The target was UPF0235 protein ENV68_00460, from Burkholderiales.

Target sequence: MSSSARYPAWLHSDGAATLLDVHVVPNARRTQLDGEHGDMLRVRLGAPAVDGKANAAMTDFLATCCAVPRRDVQIRSGLAARRKRVRIEAPADAVWLRLSVLLQQSG

Starting binder: SVEEQILKILRIIKQLKNQMKELKRMMKRNKDGKALRIYRRFYRVIKKERKQALKQLKRLLKEREKEKKKSSQ

In silico complex, binder last:
């Protein structure tokens, strides 16, 4: 048993920050957390998958979820893909605390 | 039903209270100045969310009281 099992497969500590592996579903009726999809956090976005609009919507949404400024949320990879790695400038324990409760409330 | 909404909001209020308790524990564990500012910001946001949930509970309880009086007549 390793300490890496403390968080779900899609959430990783990165020093004082957090990395999230996110599966994006654009063109949804509304923006929301939509549970886990495989080893990823699924996020539905009420924005089209063109010209960075989905990326901006995701960045805004995750910033709101995690109570951080927009500038503290950066897409590290997958800018043009539905599978994205996102960095949040907040400790992993705080980010997990917020996301775990929000995911429970979505059911 | 209003009763189902009351039960849901009570659960949310309890979850938010537990988040505030966990954040205070995190602040005791990690004295890094940047981390503390982030934990305090989270705490402030969650406290505001709990305050709004308590206002909603008050509205729902008034609604339930009105429905009780109508059904007893």
């Amino acid at each position: 048993m390793s300490s890496s099992a403390r968080y779900p497969a899609w959430l990783h500590s990165d020093g004082a920050a957090t990395l999230l592996d996110v599966h994006v579903v654009p063109n949804a009726r509304r923006t929301q957390l939509d549970g886990e999809h495989g080893d990823m956090l699924r996020v539905r976005l009420g924005a089209p998958a063109v010209d960075g609009k989905a990326n901006a919507a995701m960045t805004d949404f995750l910033a709101t979820c995690c109570a951080v400024p927009r500038r503290d949320v950066q897409i590290r990879s997958g800018l043009a893909a539905r599978r994205k790695r996102v960095r949040i400038e907040a400790p992993a324990d705080a980010v997990w605390l917020r996301l775990s409760v929000l995911l429970q409330q979505s059911g | 039903s209003v009763e189902e909404q009351i039960l849901k909001i009570l659960r949310i209020i309890k979850q938010l209270k537990n988040q505030m308790k966990e954040l205070k524990r995190m602040m005791k564990r990690n004295k890094d100045g940047k981390a503390l500012r982030i934990y305090r910001r989270f705490y402030r946001v969650i406290k505001k969310e709990r305050k709004q949930a308590l206002k909603q509970l008050k509205r729902l309880l008034k609604e339930r009281e009105k429905e009780k009086k109508k059904s007893s007549q």

All structures and changes in binding described here were computed, and none was checked by experiment.

## Step 1: M26I

Met26, on the binder's first helix, rested against the target's Asp93, Ala94 and Leu97. Replacing it with isoleucine gave a poorer predicted binder than the starting design. Ile26 only grazed Asp93, and the binder's Tyr39 lost its hydrogen bond to that residue. The shorter, branched side chain probably could not reach across the patch.

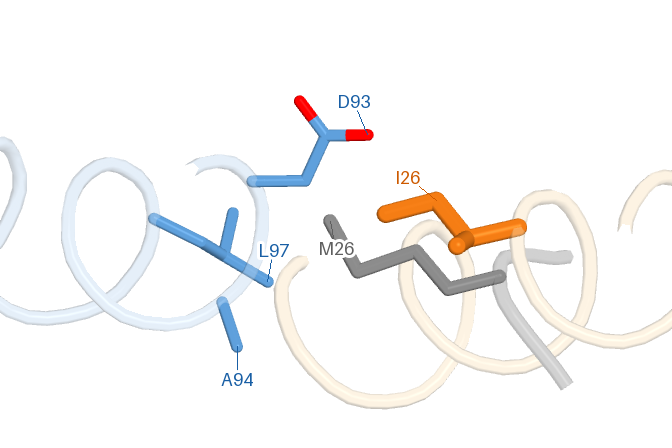
M26I beside the target's Asp93, Ala94 and Leu97, with the old side chain gray, the new one orange and target residues blue. The close-ups each come from a single predicted structure, whose polar contacts are dashed; only those that persist from model to model count as bonds in the text.

## Step 2: I46D

On the binder's second helix, Ile46 packed against the target's Arg98. I46D was predicted to be severely damaging, and no reliable bound arrangement emerged. Aspartate might have paired with arginine, but perhaps the cost of shedding its water and weakening the helix outweighed any attraction.

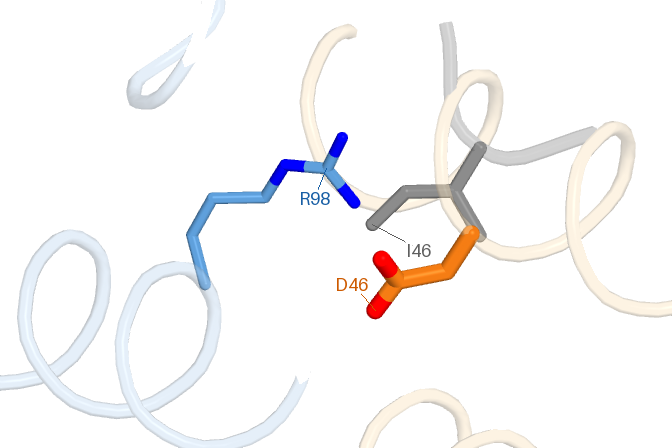
I46D and the target's Arg98.

## Step 3: M26F/A35K/K69R

Met26 again started against the target's Asp93, Ala94 and Leu97, while second-helix Ala35 just brushed Pro91 and Lys69 made no lasting contact. The combination was predicted to be advantageous and became the incumbent.

Phe26 lay against Asp93, Lys35 reached Ala16 and Pro91, and Arg69 stayed free. The binder's Tyr39 gained packing on Asp93, although its Gln19 lost a hydrogen bond to the Leu97 backbone. Lysine's longer reach may have helped, but no mutation could be credited individually.

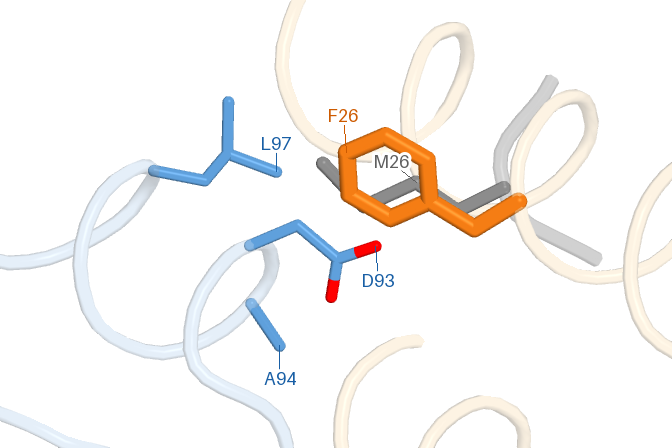
M26F with the target's Asp93, Ala94 and Leu97.

## Step 4: R41K

In the incumbent, second-helix Arg41 lay along the target's Val68 and Pro69 and formed a salt bridge with Asp72. Lysine made a poorer predicted binder. It kept only a glancing contact with Pro69, suggesting that charge alone was insufficient without arginine's length and broad guanidinium group.

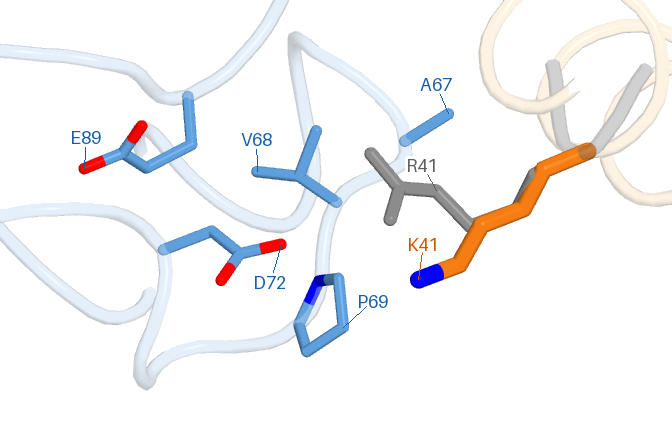
R41K near the target's Val68, Pro69 and Asp72.

## Step 5: I12Q

Ile12, on the first helix, made only marginal contact with the target's Gln105. I12Q was predicted to be tolerated, with no clear gain, so the incumbent stayed. Glutamine touched Gln105 just as lightly, consistent with a peripheral position that contributed little.

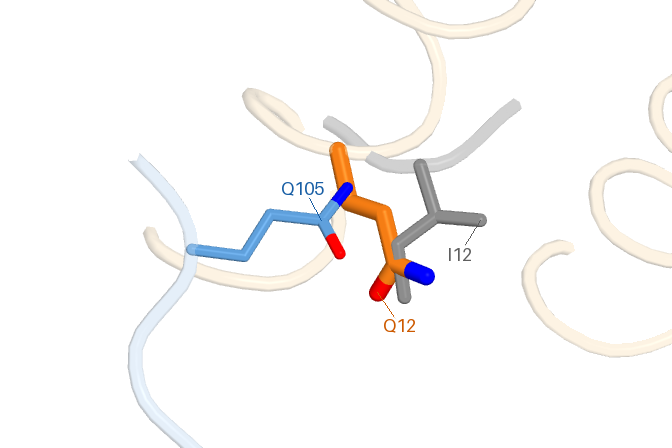
I12Q next to the target's Gln105.

## Step 6: Q73N

The binder's C-terminal Gln73 had no persistent contact with the target. Shortening it to asparagine left predicted binding essentially unchanged, and the mutation was not kept. Asn73 also stayed clear of the interface, which probably explained the indifference.

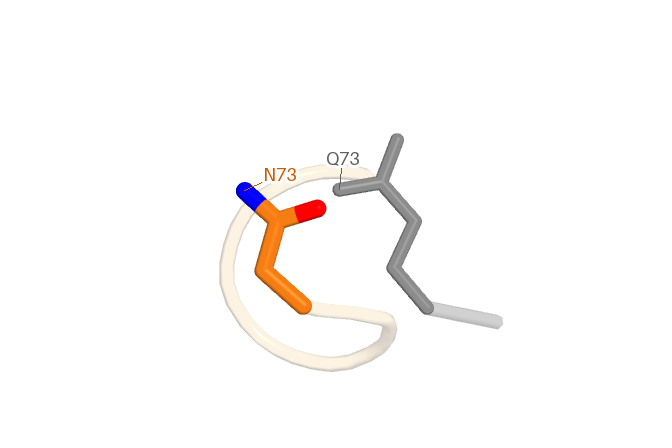
Q73N, with no target residue near enough to draw.

## Step 7: Q15I/Q19L

On the first helix, Gln15 touched the target's Val101 and hydrogen-bonded to Gln105, while Gln19 lay over Leu97 and Val101. The double mutant was a much poorer predicted binder and could not be placed reliably on the target. Hydrophobic replacements might seem suited to leucine and valine, but these removed amides capable of hydrogen bonding. Either mutation, or both, could have been responsible.

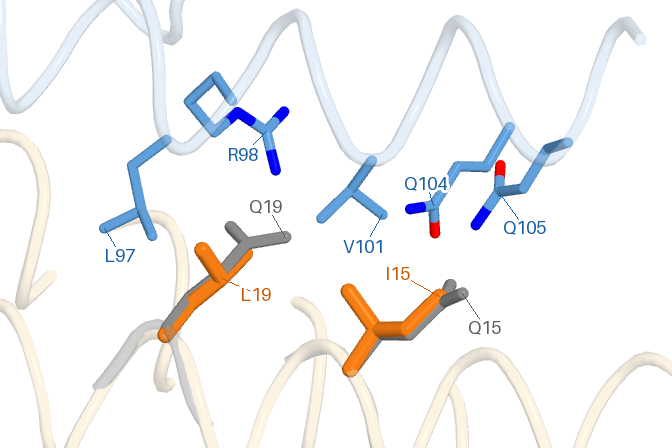
Q15I/Q19L overlaid on the earlier design's pose, near the target's Leu97, Val101 and Gln105.

## Step 8: L23I/F26Y

The binder's Leu23 contacted the target's Leu97, and Phe26, a turn further along, contacted Asp93. Changing both was predicted to be damaging. Ile23 and Tyr26 kept those partners, while the binder's Arg41 slipped off Val68. The local contacts did not explain the loss or show which mutation mattered.

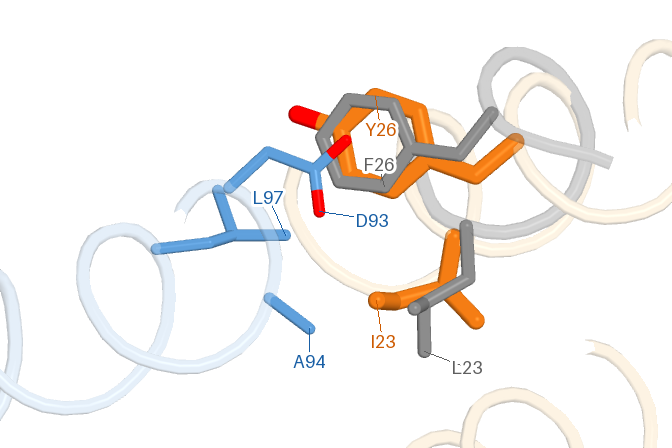
L23I/F26Y with the target's Asp93, Ala94 and Leu97.

## Step 9: Q19E/R41L

The binder's Gln19 covered the target's Leu97 and Val101, and Arg41 engaged Val68, Pro69 and Asp72. This pair of mutations was predicted to be highly damaging, leaving no dependable model of the complex. Leucine could not form the Asp72 salt bridge, and glutamate would have brought charge to a hydrophobic patch. Both were plausible causes.

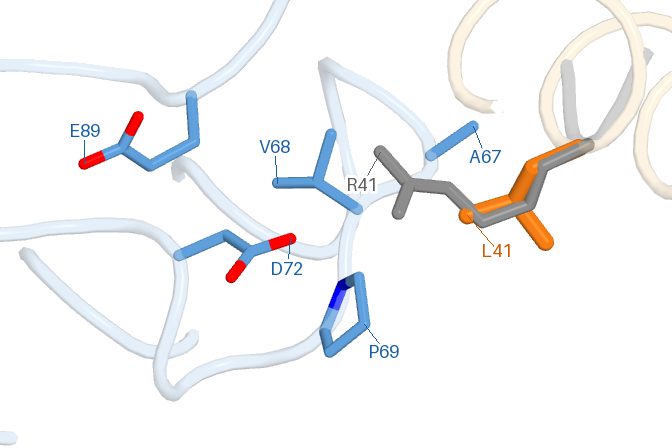
R41L overlaid on the earlier design's pose, near the target's Val68, Pro69 and Asp72.

## Step 10: I38N

Second-helix Ile38 sat on the target's loop residues Ala90 and Pro91. With asparagine there, the design was a poorer predicted binder. Asn38 reached the same residues, but the binder's Arg41 and Phe42 both lost Val68. A polar amide probably suited this nonpolar surface less well.

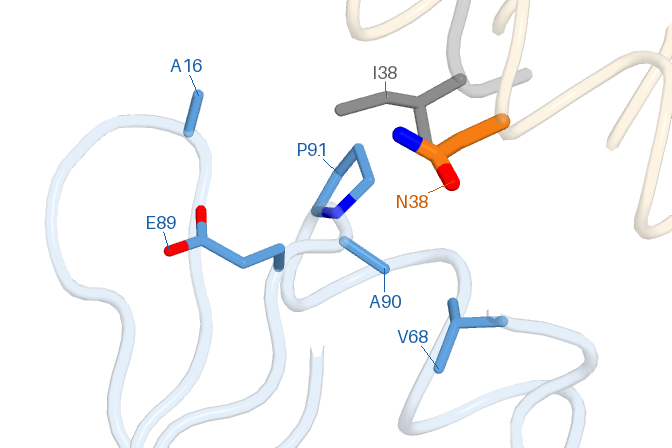
I38N and target residues including Val68, Ala90 and Pro91.

## Step 11: K34Y/Y39L/F42Y

These mutations all fell on the second helix. Lys34 had no stable partner, whereas Tyr39 touched the target's Pro91, Asp93 and Ala94 and hydrogen-bonded to Asp93. Phe42 nestled among Cys66, Ala67, Val68, Ala90, Ala94 and Arg98.

The variant was predicted to be severely damaging, and its bound position was uncertain. Removing the hydroxyl at 39 or adding one in the enclosed site at 42 could each have hurt, but the effects were not separated.

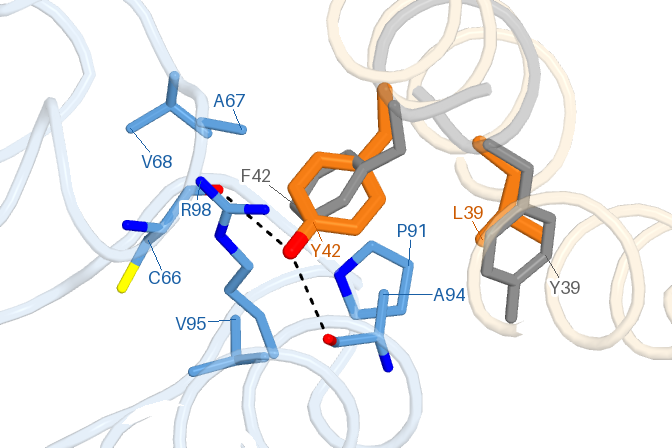
Y39L and F42Y among target residues including Cys66, Ala67, Pro91, Ala94 and Arg98.

## Step 12: I38T

The binder's Ile38, still on the target's Ala90 and Pro91, was changed to threonine. This was predicted to be damaging, although Thr38 retained both contacts. Threonine preserved the branching but was smaller and more polar, so together with I38N it pointed to a preference for hydrophobic bulk.

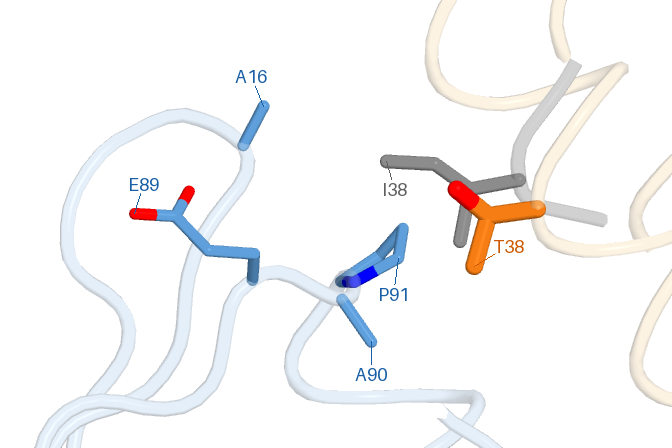
I38T near the target's Ala90 and Pro91.

## Step 13: F42I/I46T

The binder's Phe42 occupied the site lined by the target's Cys66, Ala67, Val68, Ala90, Ala94 and Arg98, with Ile46 also against Arg98. The double mutant was a much better predicted binder and took over as the incumbent.

Ile42 touched only Ala67 and Arg98, and the binder's Arg41 lost Val68, but Thr46 made a hydrogen bond to Arg98. A smaller residue at 42 may have let the helix seat better, while threonine, unlike aspartate, offered an uncharged polar partner with isoleucine's branching. Neither was tested alone.

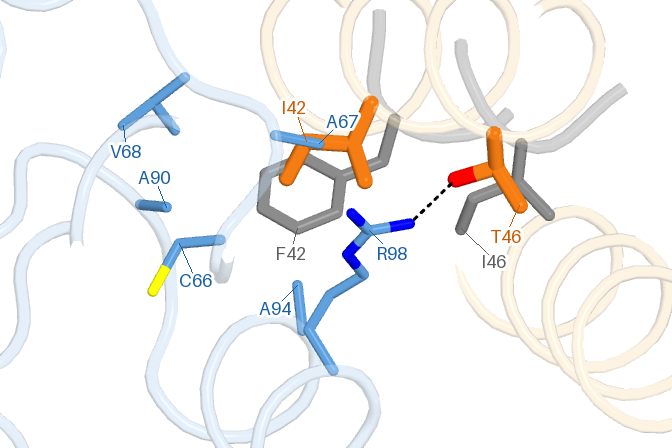
F42I/I46T with target residues including Ala67, Val68, Ala94 and Arg98.

## Step 14: Q15D

The binder's Gln15 now packed against the target's Val101 and Gln105, hydrogen-bonding to the latter. Aspartate was predicted to be advantageous and was carried forward. Asp15 retained the Val101 contact and the hydrogen bond. Its short carboxylate may have been a better acceptor, though the contacts alone did not account for the gain.

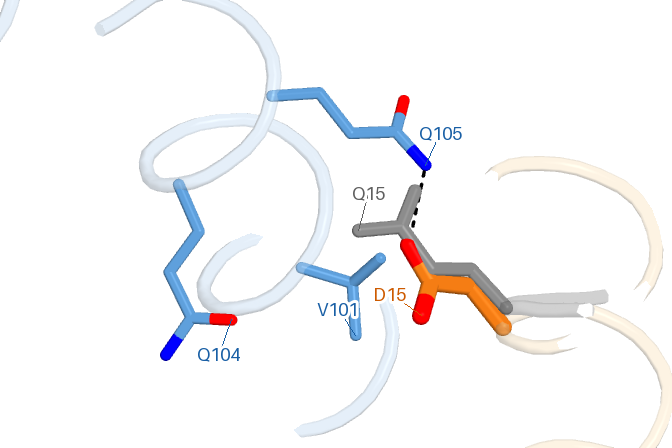
Q15D near the target's Val101, Gln104 and Gln105.

## Step 15: F26H

By this point the binder's Phe26 spanned the target's Asp93, Ala94 and Leu97. Histidine gave a far poorer predicted binder. His26 touched only Asp93, and the binder's Tyr39 stopped packing against that residue. The smaller, polar ring probably covered the alanine and leucine inadequately.

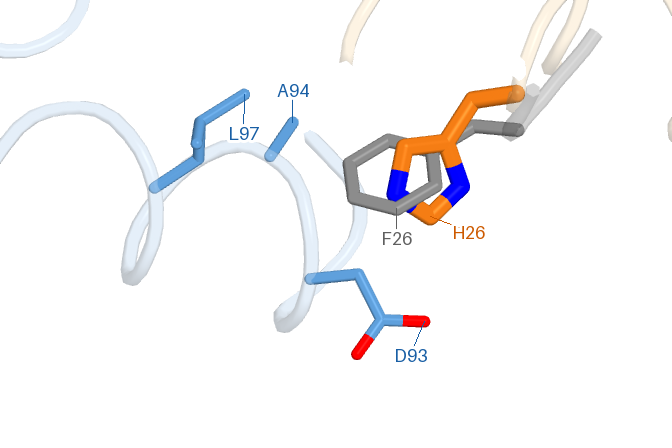
F26H beside the target's Asp93, Ala94 and Leu97.

## Step 16: R11H/I12E/Q19K

On the first helix, Arg11 had no regular partner and Ile12 skimmed the target's Gln105. Gln19 lay on Leu97 and Val101 and now hydrogen-bonded to Arg98. Together the mutations were predicted to be strongly damaging.

His11 remained free and Glu12 packed on Gln105, but the binder's Asp15 lost its hydrogen bond there. Lys19 kept its packing while bonding to Ser100 instead of Arg98. Positive charge near Arg98, or disturbance around Gln105, may have been responsible.

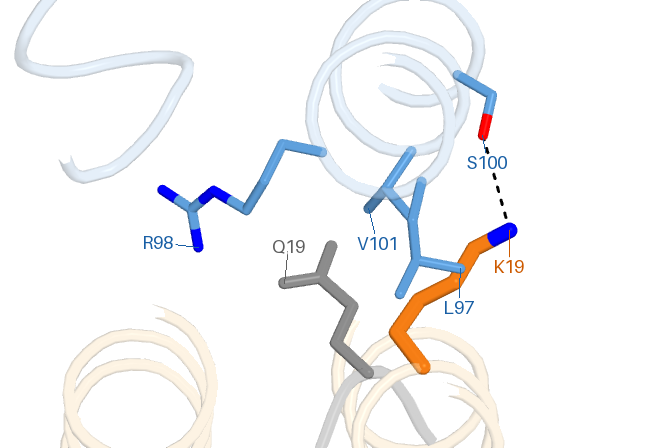
Q19K with the target's Leu97, Arg98, Ser100 and Val101.

## What the target wants

The best design came from step 14 and carried Q15D/M26F/A35K/F42I/I46T/K69R. It was a much better predicted binder than the start, with a confidently modelled interface.

Final binder: SVEEQILKILRIIKDLKNQMKELKRFMKRNKDGKKLRIYRRIYRVTKKERKQALKQLKRLLKEREKEKRKSSQ

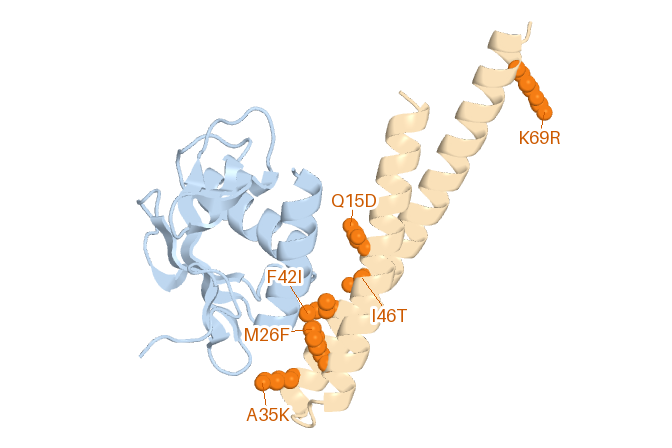
The final complex, with the target pale blue, the binder pale orange and the mutated side chains as orange spheres.

On the binder's first helix, the predictions favored aspartate at 15, bonding to the target's Gln105, and a large hydrophobic residue at 26, phenylalanine in the best design, over Asp93, Ala94 and Leu97. Glu22 and Leu23 also covered Leu97, and Arg29 paired with Asp93. Gln19 seemed worth keeping, although it was only ever replaced alongside other mutations.

On the second helix, they favored hydrophobic Ile38 on the target's Ala90 and Pro91, Arg41 reaching Asp72, and compact Ile42 combined with hydrogen-bonding Thr46 at Ala67 and Arg98. The binder's Lys35 lay on Ala16 and Pro91, Val45 on Ala67, and Tyr39 and Glu49 supplied polar partners for Asp93 and Arg98, respectively.

The predictions argued against isoleucine or histidine at 26, small polar residues at 38, lysine at 41 and aspartate at 46. Single changes at peripheral positions 12 and 73 offered nothing. Overall, they favored nonpolar cover for the target's alanines, prolines and Leu97, with well-placed polar partners for Asp72, Asp93, Arg98 and Gln105.